The target was a HIRAN domain-containing protein from Gammaproteobacteria.

Target sequence: MGSPTDNYWWTHRMSLFECYSHSLHRPGARTMKQSQMLAALFRFPARHLARKIHSRTTTIPSRKKVILQESPLAGFQYHRGPAIWPFLQVGETLHLKRETSNPHDRFAIAVWFKNEHLGYIPKRENRTLARLLDQGERLEATIIRLLDDDNPWRRIRFQVTWVGERTSEWVS

Starting minibinder sequence: MKIIRFLIKDFPDQPERIEKLIKNIIEDFKESGLEKEKKEFYVEKDGELYKITVKLTKKGVIFLTRAKISE

In silico complex, binder last:
Amino acid sequence: MGSPTDNYWWTHRMSLFECYSHSLHRPGARTMKQSQMLAALFRFPARHLARKIHSRTTTIPSRKKVILQESPLAGFQYHRGPAIWPFLQVGETLHLKRETSNPHDRFAIAVWFKNEHLGYIPKRENRTLARLLDQGERLEATIIRLLDDDNPWRRIRFQVTWVGERTSEWVS
Amino acid sequence: MKIIRFLIKDFPDQPERIEKLIKNIIEDFKESGLEKEKKEFYVEKDGELYKITVKLTKKGVIFLTRAKISE
């Protein structure tokens, strides 16, 4: 601790005025992605499941999701995606598996569907996710688009969310 | 990182998590030599979706903005 970097950004260049921005209405029609994001956040926390558990342990702390990014799948053509393509569906959960010993990318994050390796988080956008995973944070990925396309980068698109870290262990 | 806490103090369930995320994003910018200098993410507050934008300039100035999405 004691990094001077934390105090440096408080210089005169970072005023409260620059940190405040009100909502700028953007008339862009991004309804499909935004409604998917709203639907995901709207169902969090899962109160119905929590209320079915013992009343003494009733309140699983509200799991607040942070939508970190949307990513195409890297390397689709080199892994199991083509073989299991008919079994993939929009809305399915993908699992992110950190590969700290990957010799080609020390921030590598493999993407899995059940026991099938589908590919990777793109290298150019994996570092923040890798750091969160290395810090013990839980990340989930959800398929938001499947496209039967000759370009492997266009086949699978998924959303990565940061799930609440503190799940009550009294939930049975 | 006082200004980060000030900006996010109104996110009642997530201020520590959001601060951690922003710090990780800034570290990524620095390690990239500022080839990456802007990232956006989304958080929920009171049923509303907010976009948070993080930028880092070459002079070490951090810009944080918050924009409501669901209007």

All structures and binding effects described here were predicted by computation, and none was measured.

The first step made two substitutions in the binder, Asp28→Asn and Glu44→Arg, and the predicted interface was far worse than that of the starting design. Asp28, in the second helix, had rested against target Arg127, while Glu44, in the first strand, had grazed target Lys65. The variant could not be placed reliably, leaving no new contacts to explain the loss. The starting design remained the running best.

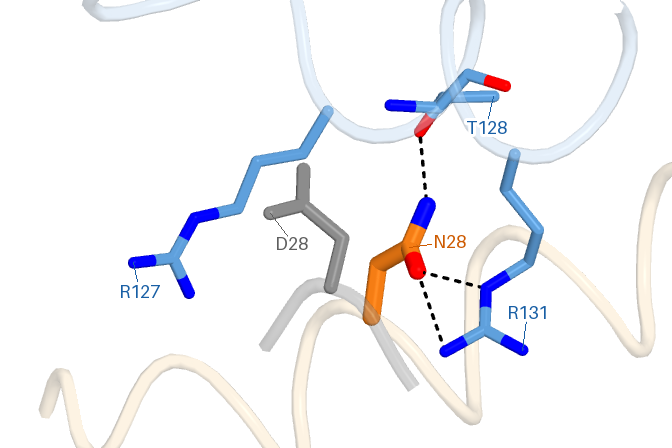
Asp28→Asn beside target Arg127, Thr128 and Arg131, with the old side chain gray, the new one orange and target residues blue. Only one of the repeated predictions is pictured each time, with dashes for its possible hydrogen bonds; a bond that most other predictions lack is treated as absent in the text.

In the presence of Met1→Phe and Glu40→Ser, predicted binding appeared essentially unaffected. Position 1 made no lasting contact with either side chain, and serine skimmed target Leu68 just as glutamate had. The binder shifted, bringing its Leu7 against target His12, but the pair was not kept.

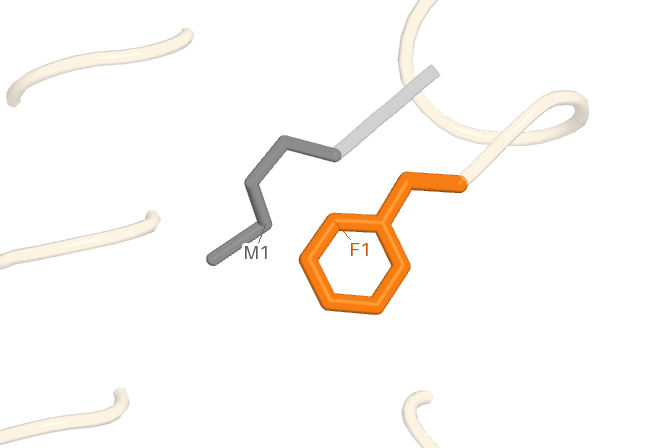
Met1→Phe, with the old binder overlaid on the new pose and no target residue near enough to draw.

Asn24→Phe with Asp28→Tyr, set against the running best, gave far weaker predicted binding. Asn24 had hydrogen-bonded to target Gln135, one helical turn from Asp28. Two aromatic rings may have crowded this face of the helix, but no dependable pose emerged to confirm that.

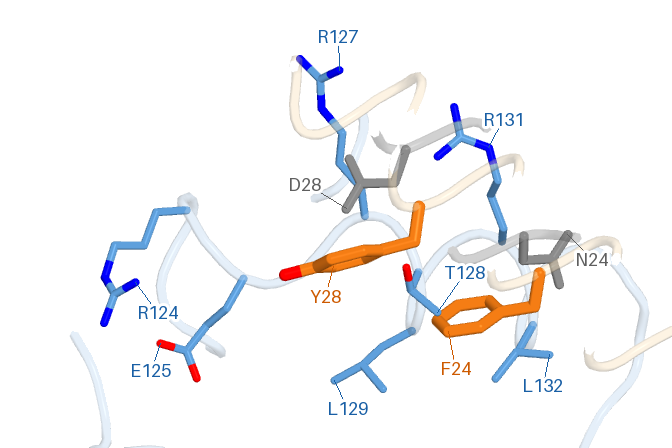
Asn24→Phe and Asp28→Tyr overlaid on the earlier pose, near target Arg127, Thr128, Arg131 and Leu132.

The modelled interface for Phe6→Tyr with Arg66→Ile was about equal to that of the running best. Neither original residue had held a steady contact, nor did Tyr6. In a shifted pose, Ile66 in the third strand formed a backbone hydrogen bond with target Trp10, and binder Ile4 met target Met14. These additions brought no net gain, and the step was set aside.

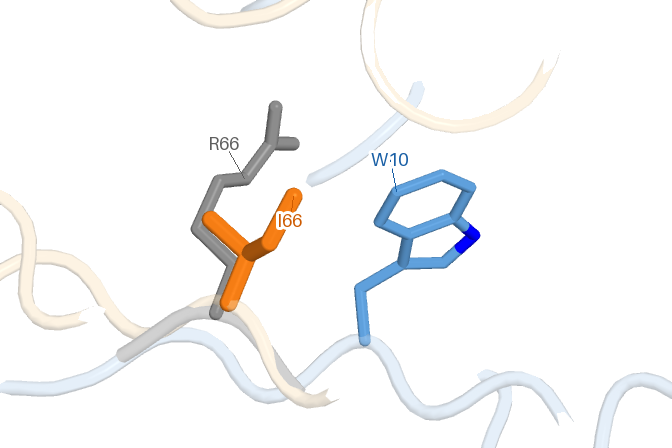
Arg66→Ile beside target Trp10, with the old binder overlaid on the new pose.

With Met1→Arg, Leu21→Val, Asp28→Phe and Ile62→Tyr, predicted binding appeared greatly diminished, and the binder's position became uncertain. Leu21, in the second helix, had nestled against target Leu68 and Trp162, which a shorter valine might struggle to reach. Met1 and Ile62 had lacked stable contacts, but the blame could not be divided among the four substitutions.

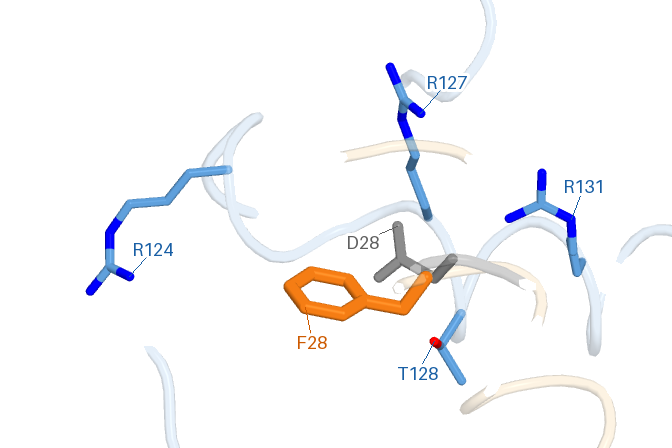
Asp28→Phe overlaid on the earlier pose, among target Arg124, Arg127, Thr128 and Arg131.

Compared with the running best, Leu21→Gln with Glu40→Ile was predicted to bind far more weakly, and it yielded no trustworthy pose. Glu40 had only brushed target Leu68, so the likelier cause was a polar amide placed against the hydrophobic patch that Leu21 had covered. Both replacements tried at position 21 were consistent with a need for leucine's size and nonpolar character.

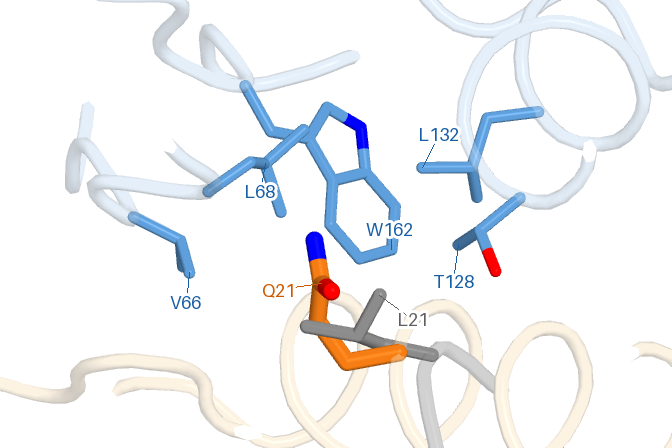
Leu21→Gln overlaid on the earlier pose, near target Val66, Leu68, Leu132 and Trp162.

For Asp28→Gln with Ile62→Leu, the computed interface was far worse than that of the running best. Glutamine lengthened the side chain and removed its charge beside target Arg127, while leucine altered the branching of a third-strand residue with no steady target contact. Without a reliable complex, the cause stayed unresolved.

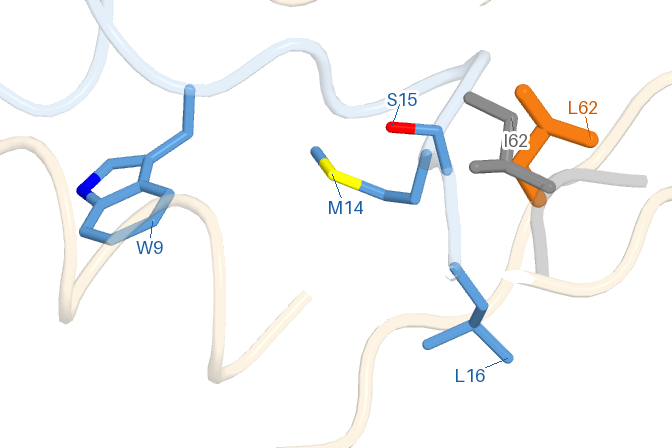
Ile62→Leu with target Trp9, Met14, Ser15 and Leu16.

In the presence of Gln14→Leu, Lys20→Asp, Glu31→Lys and Arg66→Thr, modelled binding appeared sharply reduced, with no credible placement of the binder. Gln14 had leaned on target Lys64. Lys20 had formed a salt bridge with target Glu137, and Glu31 with target Arg127 and Arg131. Reversing both charges plausibly turned attraction into repulsion, although neither reversal was tested alone.

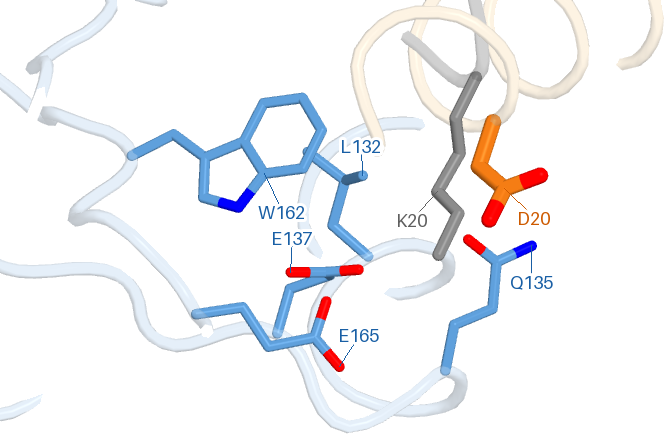
Lys20→Asp overlaid on the earlier pose, near target Gln135, Glu137, Trp162 and Glu165.

Asp13→Glu, Arg17→Met, Tyr42→Trp and Glu44→Arg together gave stronger predicted binding than the running best. Arg17, in the second helix, had touched target Trp162 and hydrogen-bonded to the target backbone there and at Lys64. In the new, different pose, Met17 lay across target Lys64, Val66, Trp162 and Gly164, suggesting that a flexible nonpolar chain suited this surface.

On the first strand, Trp42 kept tyrosine's backbone hydrogen bond and packing with target Ile67 and also reached target Leu68. Glu13 bonded to target Lys64 through its own backbone, where aspartate had made a salt bridge, and Arg44 found no steady partner. No substitution could be credited alone, and all four passed into the new running best.

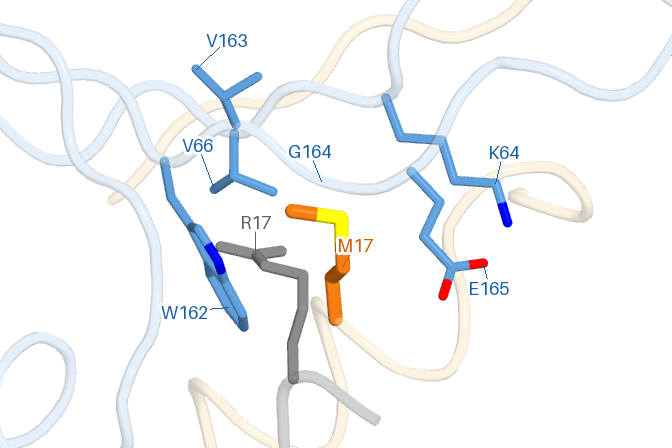
Arg17→Met with target Lys64, Val66, Trp162 and Gly164.

The predicted interface for Gln14→Glu with Asp28→Asn was far worse than that of the running best. The binder sat differently, and loop residue 14, which had pressed on target Lys64 and hydrogen-bonded to the backbone of target Lys65, now scarcely reached either. Asn28 kept contact with target Arg127 and Thr128 but replaced a salt bridge to target Arg131 with a hydrogen bond. Either change could have been costly.

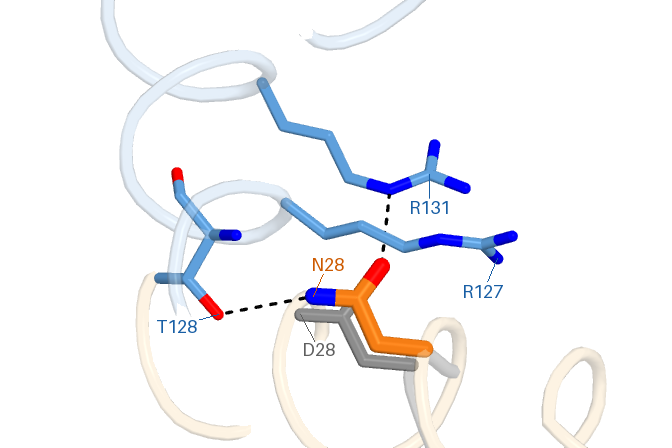
Asp28→Asn near target Arg127, Thr128 and Arg131, with the old binder overlaid on the new pose.

With Met1→Trp, Glu16→Val, Glu31→Leu and Lys59→Leu, predicted binding appeared diminished. Leu31 rested on target Arg127 but could not keep glutamate's salt bridge to target Arg131, and the other three new residues made no lasting contact. As the pose shifted, binder Asp28 gained a salt bridge to target Arg127 but lost its bonds to target Thr128 and Arg131. Depriving that last arginine of two acidic partners probably contributed.

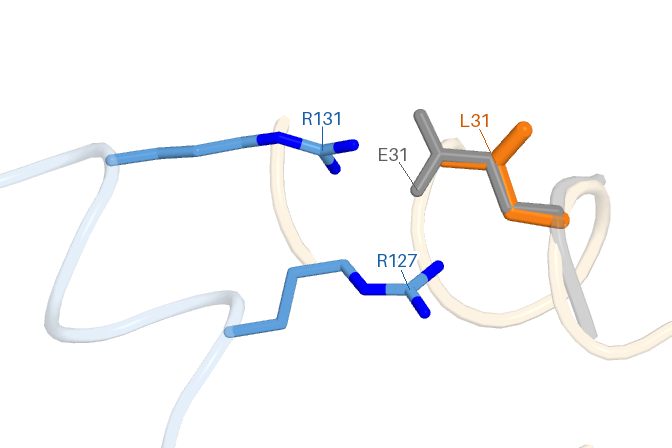
Glu31→Leu near target Arg127 and Arg131, with the old binder overlaid on the new pose.

Against the running best, Ile69→Leu with Glu71→Gln was predicted to bind more weakly. Neither of these tail positions had been steadily engaged. In a different pose, Leu69 reached target Ser35 while Gln71 stayed free, so the local contacts did not explain the decline.

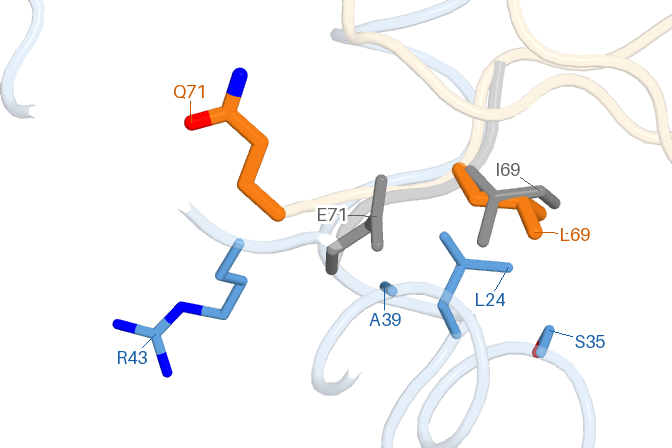
Ile69→Leu and Glu71→Gln near target Leu24, Ser35, Ala39 and Arg43, with the old binder overlaid on the new pose.

The computed interface for Pro15→Ala with Asp28→Asn was better than that of the running best, and both substitutions were carried forward. The pose changed, with Asn28 again lying against target Arg127 and hydrogen-bonding to target Thr128 and Arg131, without aspartate's salt bridge. Position 15 had no steady contact before or after, so any effect may have come through the start of the second helix.

Asn28 had made the same contacts when paired with Gln14→Glu on the same parent. The opposite outcomes therefore pointed to its companions: Glu14 may have hurt, Ala15 may have helped, or both.

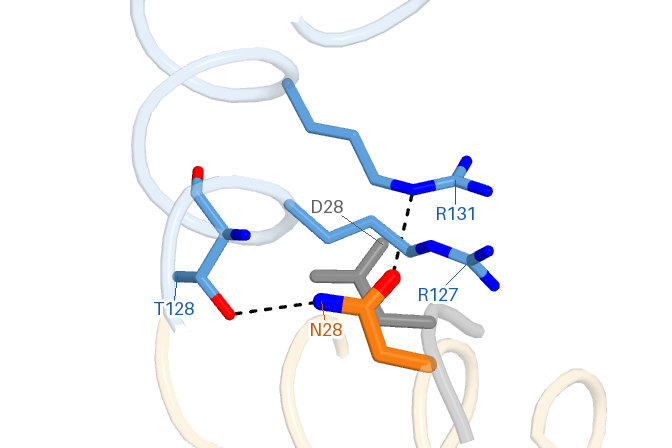
Asp28→Asn with target Arg127, Thr128 and Arg131.

In the presence of Met17→Ala and Leu49→Glu, predicted binding appeared greatly diminished, and no reliable pose was found. Met17 had spanned target Lys64, Lys65, Val66, Trp162 and Gly164, far more surface than a methyl group could cover. Leu49, in the second strand, had only grazed target Ile67, though a charge near that nonpolar residue may have added to the loss.

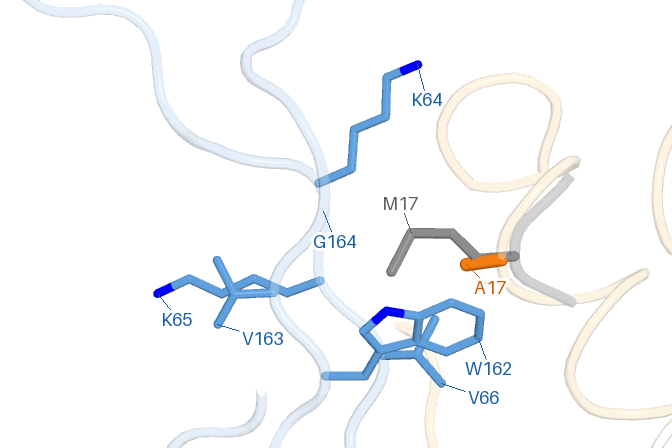
Met17→Ala overlaid on the earlier pose, near target Lys64, Val66, Trp162 and Gly164.

Asn24→Leu with Thr57→Asn was predicted to bind more strongly than the running best, and took its place. Asn24 had made only glancing contact with target Arg131, Leu132 and Gln135. After a shift in pose, Leu24 settled against target Thr128, Arg131 and Leu132, whose side-chain carbons offered a suitable surface for leucine. Position 57 remained unengaged, making Leu24 the likelier contributor, although the step did not isolate it.

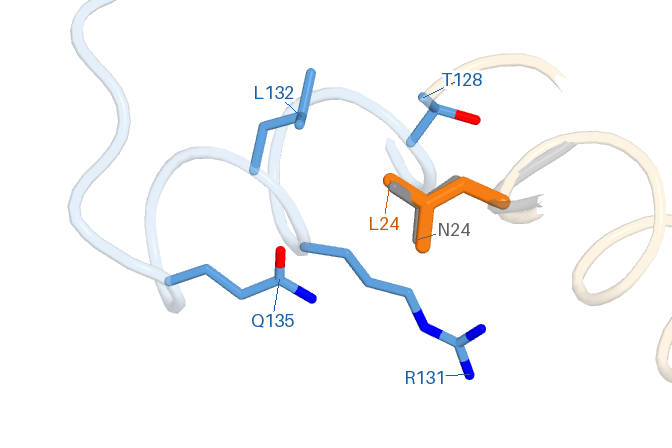
Asn24→Leu near target Thr128, Arg131, Leu132 and Gln135, with the old binder overlaid on the new pose.

For Ile26→Val, Arg44→Tyr, Lys55→Val and Gly60→Glu, the modelled interface was worse than that of the running best. Tyr44 lay against target Phe42, as Arg44 had by then, and positions 26 and 55 stayed out of steady contact. The binder shifted, losing the light touch of Gly60 on target Arg13 and the contact of its Glu13 with target Thr167. These small changes singled out no cause.

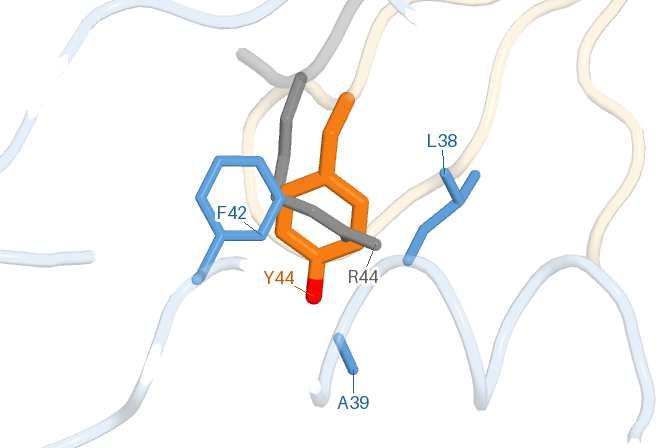
Arg44→Tyr with target Leu38, Ala39 and Phe42.

With Gln14→Arg, Glu31→Ser, Phe41→Met and Phe63→Val, predicted binding appeared much reduced. Ser31 lost the salt bridges to target Arg127 and Arg131, and Met41 retained target Val66 but not Leu68, both of which the phenyl ring had covered. In the shifted pose, binder Leu24 also left target Thr128, while position 63 remained unengaged. Arg14 added contacts with target Lys64 and the Lys65 backbone, but these apparently could not offset the losses.

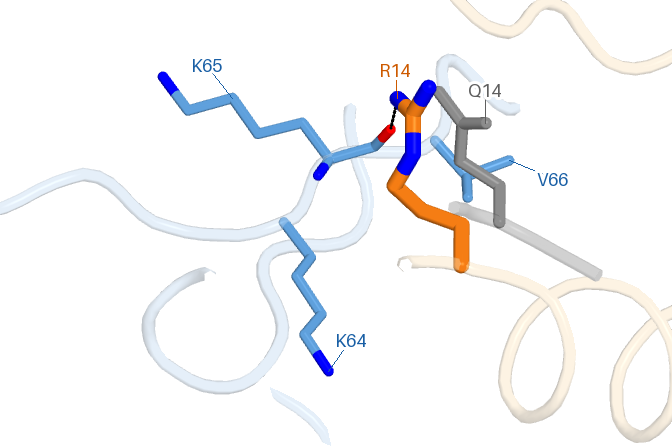
Gln14→Arg with target Lys64, Lys65 and Val66.

The best design overall carried Asp13→Glu, Pro15→Ala, Arg17→Met, Asn24→Leu, Asp28→Asn, Tyr42→Trp, Glu44→Arg and Thr57→Asn. Its interface was confidently modelled and predicted to be far better than that of the start.

Final sequence: MKIIRFLIKDFPEQAEMIEKLIKLIIENFKESGLEKEKKEFWVRKDGELYKITVKLNKKGVIFLTRAKISE

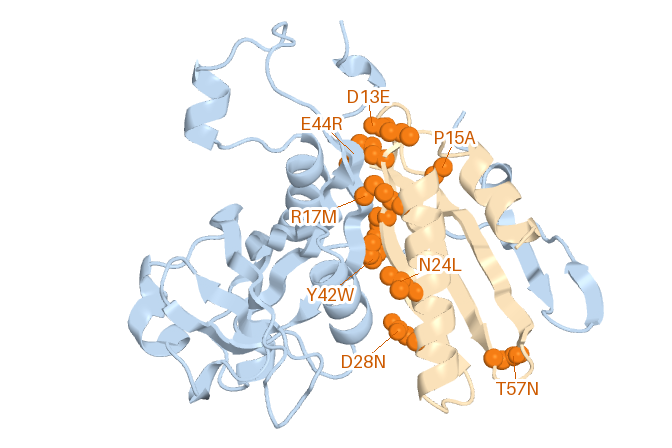
The whole final complex, with the target pale blue, the binder pale orange and side chains that differ from the start as orange spheres.

The predictions favored a binder that held this target mainly through one helix and one strand. On the helix, they favored substantial nonaromatic, nonpolar side chains: Met17 over target Val66 and Trp162, Leu21 on target Leu68, and Leu24 against target Thr128, Arg131 and Leu132. Complementary polar groups surrounded these, with Lys20 facing target Glu137, Glu27 facing target Arg131, Glu31 bridging target Arg127 and Arg131, and a compact Asn28 hydrogen-bonding to target Thr128 and Arg131.

On the strand, the favored arrangement had aromatic Phe41 covering target Val66 and Leu68, and Trp42 pairing its backbone with target Ile67. Binder Val43 and the neutral loop residue Gln14 also met target Val66.

The predictions disfavored variants that reversed the charge at binder position 20, removed the acid at 31, shrank Met17, made Leu21 smaller or polar, put an acid at 14, or placed aromatic rings at 24 or 28. Because every step combined substitutions, each of these preferences remained an inference.